# A nanobody against a putative GCN5-related N-acetyltransferase

The target was a putative bacterial GCN5-related N-acetyltransferase, or possibly one domain of it. The site centered on a strand and an adjoining loop residue, bordered by a helical leucine and arginine and by a polar patch containing two acidic side chains.

Target sequence: MRIRDYRPSDAPVLAQIYARSVRGIGPRFYTPEQVEAWAALAPTVERVREAYGDGRVALVAVDDDDRPVGFSDVEPDGHINFLYCAPEAAGRGTMSALVDLLEDRAAALGYPRLHVEASEAARPFLLRRGFTLVARRELRIGDVPIHNYAMEKWLGNGRE

Starting nanobody: QVQLQESGGGLVQAGGSLRLSCAASGRTSSYPAMAWFRQTPGKEREFVAAINWNQGTTLYADSVKGRLTISRGNAKNTVSLQMNVLKPDDTAVYYCAAGRRLEPKPYAYWGQGTQVTVSS

A model of the two together, with the target as the first chain:
């Protein structure tokens, strides 16, 4: 498993990884209705290409055949919009490798802070990576109530 | 590059209802998150509710959950705030805001505000 920059040809697989990840891990923390509402937010291929064509840092974890198994990104304001891996890549260090390289890239660009809206599944992982909880967020997807967590990490020494 | 116009404010008796509306114009495609904030004299602006206009996902402040409902309006790039069972404490200037994502923190663009006054 290795990390590389996103290419437009990755977009169909990334869109599939989103929905597969949500349906794979989501049931451990959310109701079936919540999981399906969240999975339905999966981006289209066109939406992935549009978002990842805007100059943000977009990283893809790939297997030995260069097939995507995970992806993440960071926007110029330090926002991580996606952080997902395929169920078959879960628990194998894929998420850690993605976040490590994202942090290195963000620090090199001078971004002072990373921030993300983390699911129940991602929260303990991000806590171990040095993110801190800012707030629990109570959302609705259509009529379906669901929660996640605003979390952040200050890069470098966050103290004065 | 985004202009916001609020409407629907006014005077209402406690227990009544009011519907606020906000229309966005300009380069709205990059700013799908629309929100309502409110402010009473001498206090900071308080987040009320937000909606991602493209996805329909919503976020509410705990203080207003169950009484206030944000939704897409009938016209494109329009959002509404339905306010029910109004209390004198809901008296404030209500501001529409637009940004890139749903957050309870300040947004990039703001309307001029509309006054809501709830009398006992």
């Amino acid at each position: 498993m290795r990390i590389r920059d996103y290419r437009p040809s990755d977009a169909p697989v990334l869109a599939q990884i989103y929905a597969r990840s949500v349906r794979g891990i989501g049931p451990r923390f959310y109701t079936p209705e919540q999981v399906e509402a969240w999975a339905a937010l999966a981006p289209t291929v066109e939406r992935v290409r549009e978002a990842y064509g805007d100059g943000r840092v977009a990283l893809v974890a790939v297997d030995d055949d260069d097939r995507p198994v995970g992806f993440s990104d960071v926007e110029p304001d330090g926002h991580i919009n996606f952080l997902y891996c395929a169920p078959e890549a879960a628990g194998r260090g894929t998420m850690s490798a993605l976040v490590d390289l994202l942090e290195d890239r963000a620090a090199a660009l001078g971004y002072p802070r990373l921030h993300v809206e983390a699911s129940e599944a991602a929260r303990p992982f991000l806590l171990r990576r040095g993110f801190t909880l800012v707030a629990r967020r109570e959302l609705r997807i259509g009529d379906v109530p669901i929660h996640n967590y605003a979390m952040e990490k200050w890069l470098g020494n966050g103290r004065e | 590059q985004v202009q916001l116009q609020e409407s629907g404010g006014g005077l209402v008796q406690a227990g009544g209802s009011l519907r606020l509306s906000c229309a966005a114009s300009g380069r709205t495609s990059s700013y799908p998150a629309m929100a309502w904030f409110r402010q009473t004299p001498g206090k900071e602006r308080e987040f009320v509710a937000a909606i991602n206009w493209n996805q329909g996902t919503t976020l509410y402040a705990d203080s207003v959950k169950g009484r206030l409902t944000i939704s897409r309006g009938n016209a494109k790039n329009t959002v509404s705030l339905q306010m029910n069972v109004l209390k004198p404490d809901d008296t404030a200037v209500y501001y529409c805001a637009a940004g890139r994502r749903l957050e309870p923190k300040p947004y990039a663009y703001w309307g001029q505000g509309t006054q809501v006054t709830v009398s006992s």

Residues are numbered sequentially along each chain, without an antibody numbering scheme. All structures and outcomes here came from a structural model and, though plausible, remain untested predictions.

At the start, the binder's CDR2 lay along the target strand. Binder Q55 and T57 rested against target L41, with T57 also reaching I141, while binder L59 covered target R137 and L139 and framework Y60 leaned on target R140. From CDR3, R101 engaged target E75, D77 and H79, L102 made a backbone hydrogen bond to target R137, and K105 sat near the like-charged target R113. Each round made substitutions in the running best, initially this design.

## CDR2 and the target strand

Round 1 tried T58->D, which ranked worse. The threonine had shared a backbone hydrogen bond with target R140, whereas the aspartate variant could not be placed reliably. An acid beside an arginine might seem attractive, but aspartate favors extended strands less than threonine does, which may have mattered more.

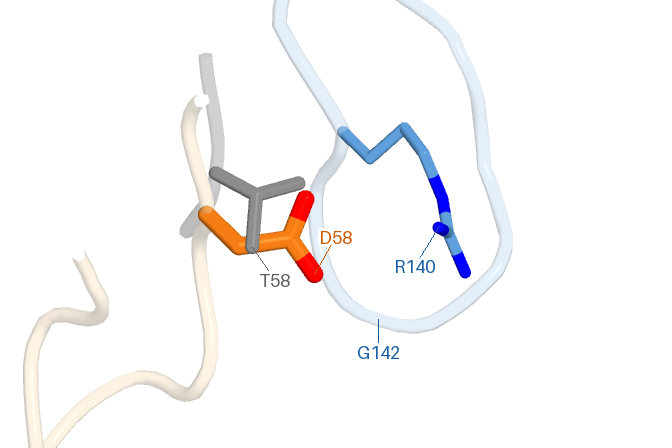
T58->D near target R140 and G142, with the old side chain in gray, the new one in orange and target residues in blue. Only one of the repeated predictions is pictured each time, with dashes for its possible hydrogen bonds; the text follows the consensus of the predictions, so the two can differ.

In round 2, G56->R + L102->N was predicted to weaken binding. Binder G56 had grazed target R140 and G142, and L102 had held target R137 through its backbone. The model settled on no convincing complex, and either substitution could have been responsible.

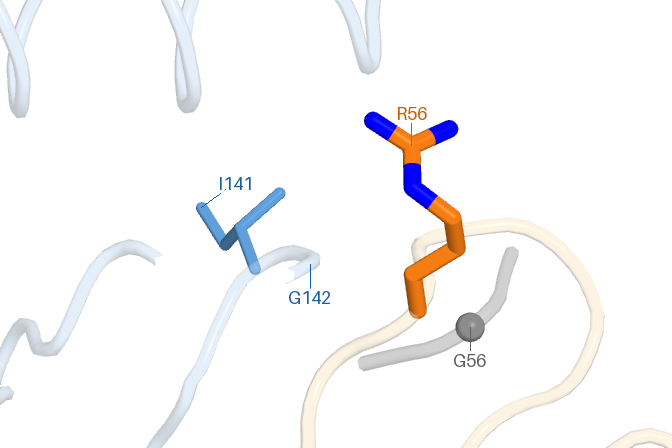
G56->R near target I141 and G142, with the variant overlaid on the earlier design's pose.

Round 3 combined N54->R + T58->Q and ranked better, becoming the running best. Binder Q58 kept the backbone bond with target R140, lay against that residue and added a hydrogen bond to the backbone of target G142. Glutamine's length and amide tip plausibly allowed both. Binder position 54, previously without a stable contact, now put a positive charge near target R47. The new contacts suggested Q58 as the helpful change, though neither was tested alone.

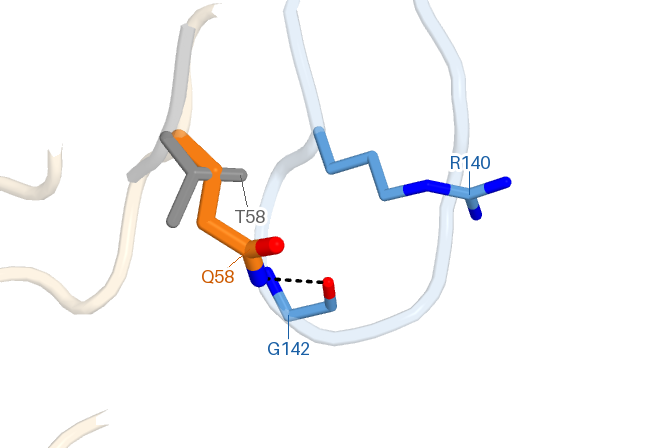
T58->Q beside target R140 and G142.

G56->D + L102->K, in round 4, ranked far worse. The glycine's light contact with target R140 and G142 and the leucine's backbone bond to target R137 gave way to an uncertain placement. Lysine near that arginine could have been repelled, but the loss of glycine's flexibility was another candidate.

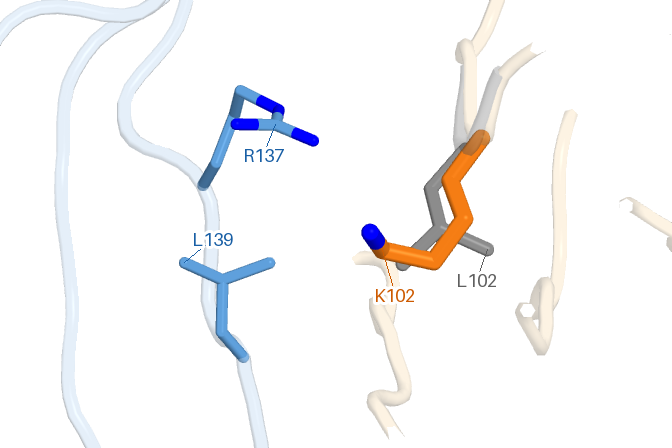
L102->K near target R137 and L139.

A large predicted weakening of binding followed G56->F + Q58->H in round 5. No dependable binding mode remained. Phenylalanine may have crowded the spot where binder G56 skirted the target, and histidine may have been unable to copy Q58's reach to target G142.

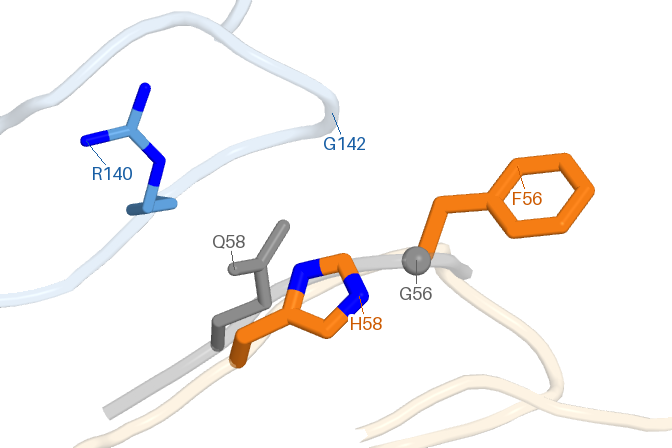
Q58->H and G56->F near target R140 and G142.

Round 6 made the single substitution T57->V, which ranked better and was carried forward. The threonine had touched target L41 and I141, while valine showed steady packing only on L41, so added contacts did not explain the gain. Valine keeps threonine's branched shape but replaces its hydroxyl with a methyl group, which probably suited these hydrophobic neighbors.

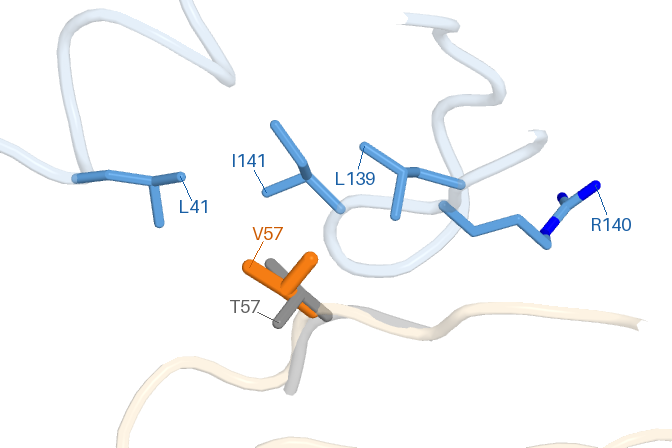
T57->V among target L41, L139, R140 and I141.

## CDR3, the acidic patch and the hydrophobic surface

With R101->P in round 7, the design ranked far worse. Binder R101 had formed salt bridges with target E75 and D77 and rested on H79; without it, the model could not position the nanobody with confidence. Proline removes both charge and reach and also constrains the backbone, so any of these could have contributed.

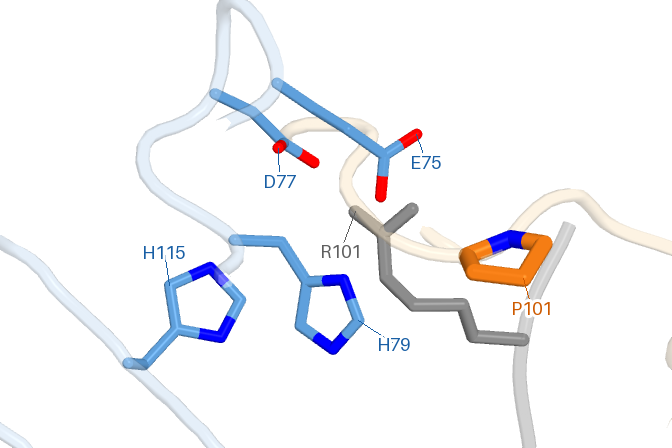
R101->P near target E75, D77, H79 and H115, with the variant overlaid on the earlier design's pose.

Round 8 paired V57->N + L102->F and was predicted to weaken binding sharply. Binder V57's packing on target L41 and L102's bond to target R137 could no longer be traced in a reliable complex. A polar amide seemed a poor match for L41, although the bulkier ring at binder position 102 may have shared the blame.

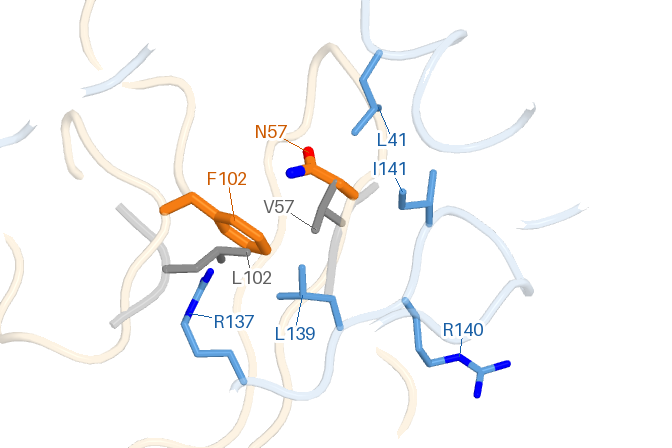
V57->N and L102->F with target L41, R137, L139, R140 and I141.

L102->I, in round 9, left the ranking essentially unchanged, and leucine stayed. The backbone hydrogen bond to target R137 was replaced by faint contact with R137 and L139. That bond therefore appeared dispensable, at least with a similar aliphatic residue in place.

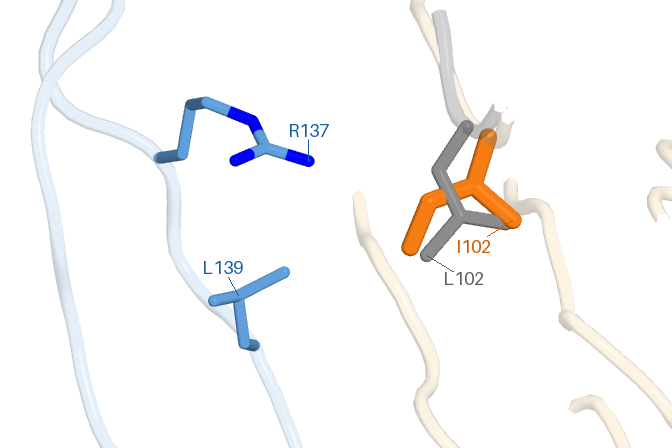
L102->I beside target R137 and L139.

In round 10, V57->W + R101->H ranked worse. Tryptophan extended valine's contact with target L41 to W38, L139, I141 and I146. Histidine still rested on target H79 and hydrogen-bonded to it and D77, but the salt bridges were gone. Elsewhere, binder Q55 gained a hydrogen bond to target N81, while binder L59 lost its packing on target R137 and Y60 lost a backbone bond with target E138. The ring may have disturbed the strand pairing, or the missing charge may have outweighed the extra packing.

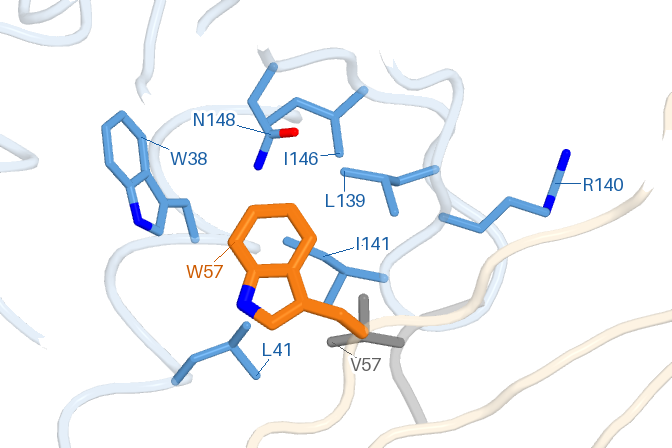
V57->W among target W38, L41, L139, R140, I141, I146 and N148.

Round 11 tested G56->D + R101->P, which ranked far worse. The nanobody shifted on the target, and binder D56 formed a backbone hydrogen bond with target G142, which glycine had only brushed. Proline made no lasting contact in place of arginine's salt bridges to target E75 and D77. Since R101->P alone had been very costly, it could have accounted for this result.

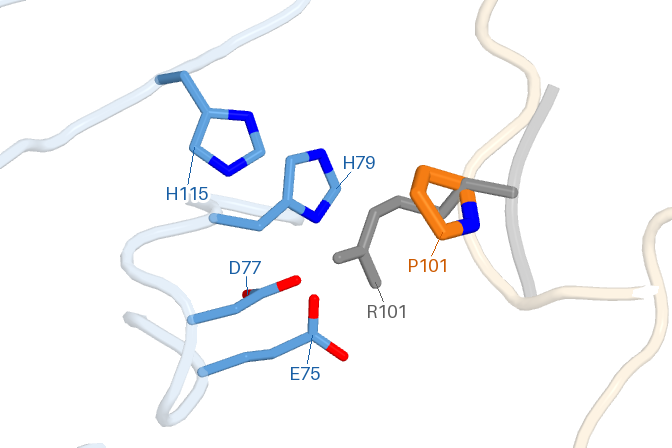
R101->P near target E75, D77, H79 and H115.

## Along the strand from R137 to G142

Q58->L + L102->P was predicted to weaken binding greatly in round 12, and no trustworthy arrangement emerged. Leucine lacks the amide with which binder Q58 had reached target G142. Proline lacks a backbone NH and may have distorted the loop where binder L102 met target R137. The two effects could not be separated.

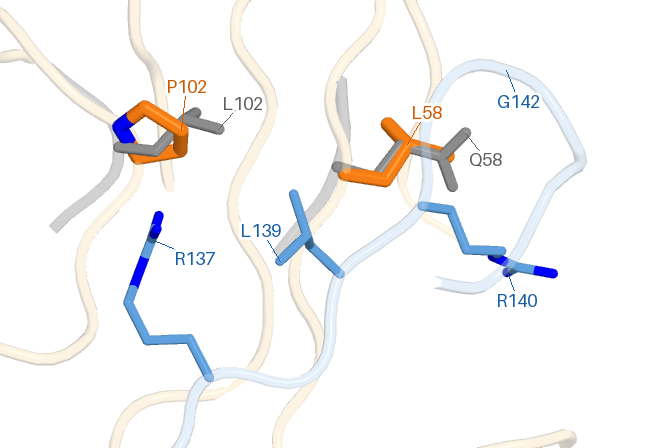
Q58->L and L102->P with target R137, L139, R140 and G142.

Round 13 introduced R54->I + Q58->T and ranked worse. Binder I54 packed against target R47, removing the pairing of like charges. Binder T58 kept the backbone bond with target R140 but gave up glutamine's packing there and its bond to G142. Any relief at position 54 was apparently too small to cover that loss.

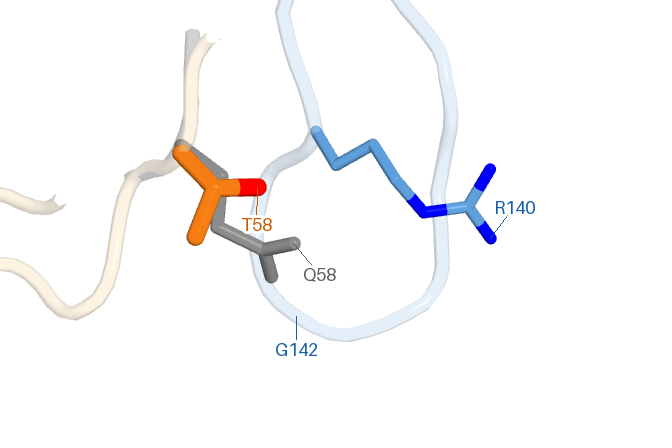
Q58->T beside target R140 and G142.

The ranking was far worse for G56->P + V57->F in round 14. Binder G56 had skimmed target R140, I141 and G142, and V57 had rested on target L41, but the variant's position was unresolved. A rigid proline next to a large ring may have kept CDR2 from following the target strand.

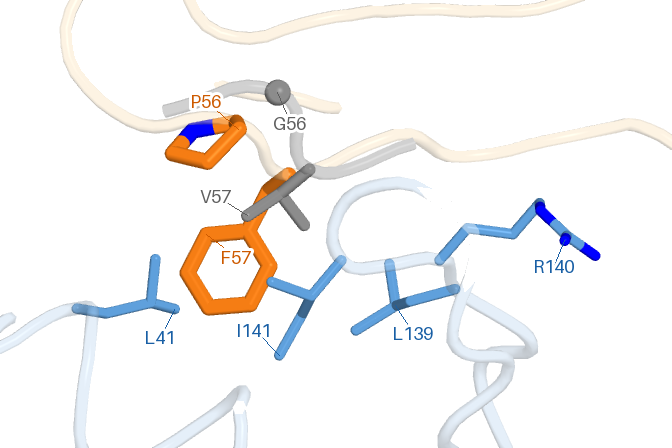
V57->F and G56->P near target L41, L139, R140 and I141.

In round 15, L59->H alone was predicted to weaken binding substantially. Leucine had spanned target R137 and L139, whereas histidine touched only L139, and binder L102 lost its bond to R137. Binder R100 gained a salt bridge with target D54, while binder E103 came near the like-charged target E117. Leucine probably fitted the nonpolar surface of L139 and the arginine's stem better than a polar ring did.

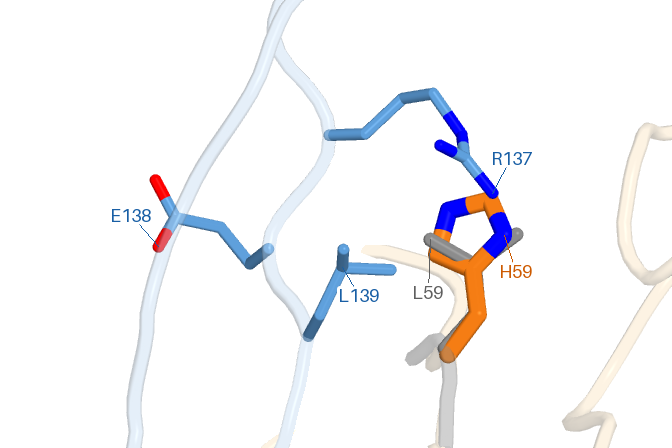
L59->H beside target R137, E138 and L139.

V57->I + Q58->T ranked worse in round 16. Binder I57 added target L139 to the existing L41 contact, while T58 again retained only the backbone bond with target R140. This echoed round 13 and supported glutamine at position 58, leaving isoleucine's own effect unknown.

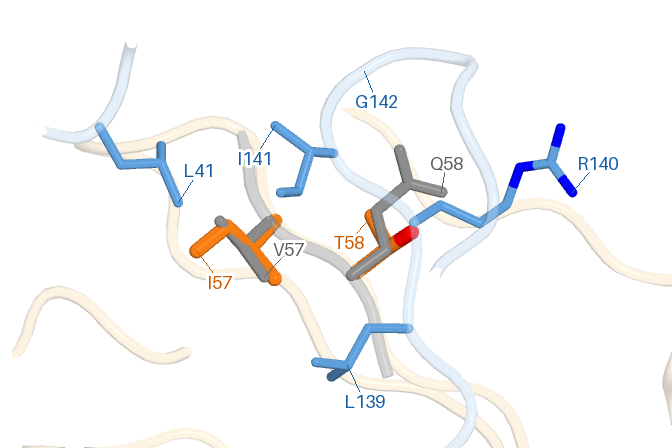
V57->I and Q58->T with target L41, L139, R140, I141 and G142.

## CDR3 away from the contact surface

Round 17 made P104->T + P106->G, which ranked better and became the running best. Neither binder position held a stable contact with the target before or after, so the contacts offered no direct explanation. Removing the prolines may have let CDR3 settle more comfortably around its contacting residues.

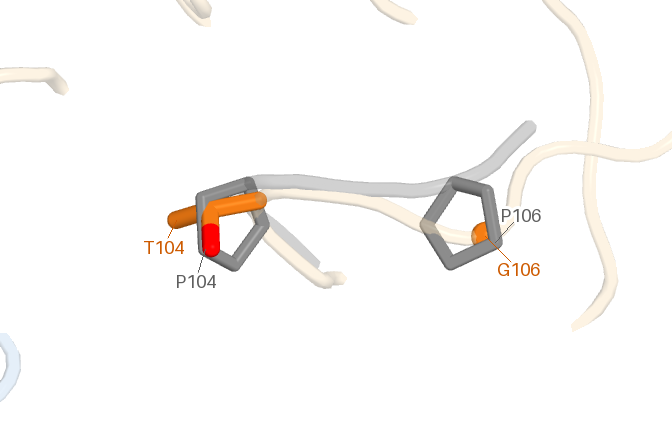
P104->T and P106->G, with no target residue close enough to be drawn.

For K105->T in round 18, predicted binding was about the same, and lysine was retained. Although binder K105 had started near target R113, it had no persistent contact by this stage, and threonine made none either.

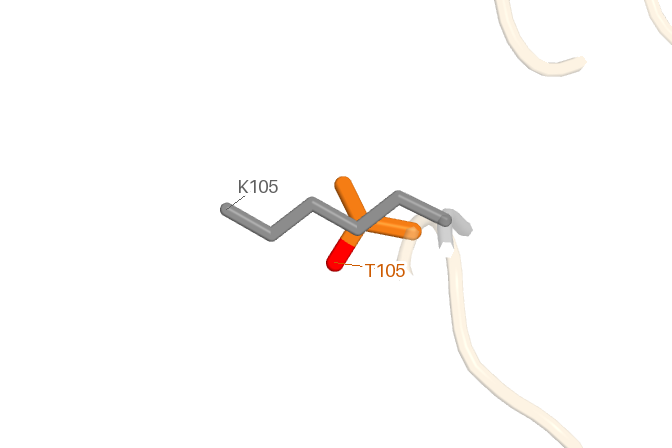
K105->T, with no target residue close enough to be drawn.

## The resulting design and what the target favors

The best design came from round 17 and carried N54->R + T57->V + T58->Q + P104->T + P106->G. It ranked far better than the start, with a confidently predicted interface.

Final nanobody: QVQLQESGGGLVQAGGSLRLSCAASGRTSSYPAMAWFRQTPGKEREFVAAINWRQGVQLYADSVKGRLTISRGNAKNTVSLQMNVLKPDDTAVYYCAAGRRLETKGYAYWGQGTQVTVSS

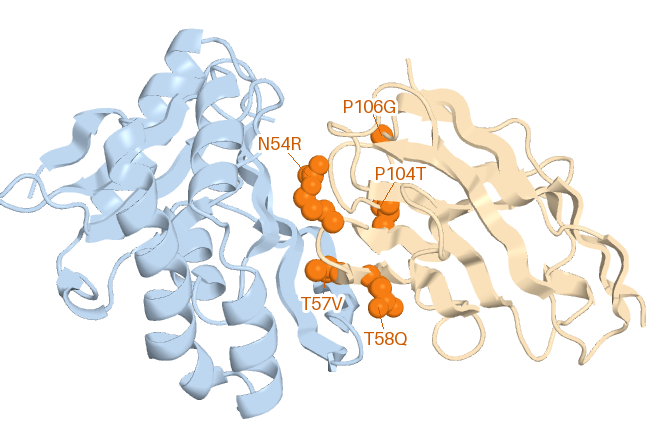
The whole final complex, with the target in pale blue, the binder in pale orange and side chains that differ from the start as orange spheres.

The predictions favored a CDR2 running closely along target R137 to G142. In the final model, binder G56 and Q58 made backbone bonds with target G142 and R140, respectively, and glutamine's long polar side chain both lay on R140 and reached G142. Compact, hydrophobic V57 met target L41 and I141, aliphatic L59 covered target R137 and L139, and aromatic Y60 rested on target R140.

At the acidic patch, the predictions favored a long, positively charged side chain: binder R101 bridged target E75 and D77 and lay on H79, with binder R100 also pairing with E75. Binder position 102 accepted leucine or isoleucine, and threonine and glycine together were preferred to the prolines at 104 and 106. Binder R54 remained near target R47, with no evidence that it helped by itself.

The clearest things to avoid were aspartate at binder position 58, histidine at 59 and proline at 101. Every variant that replaced G56, or put a ring or amide at 57, also ranked worse, but each carried a second substitution, so those cautions were less certain.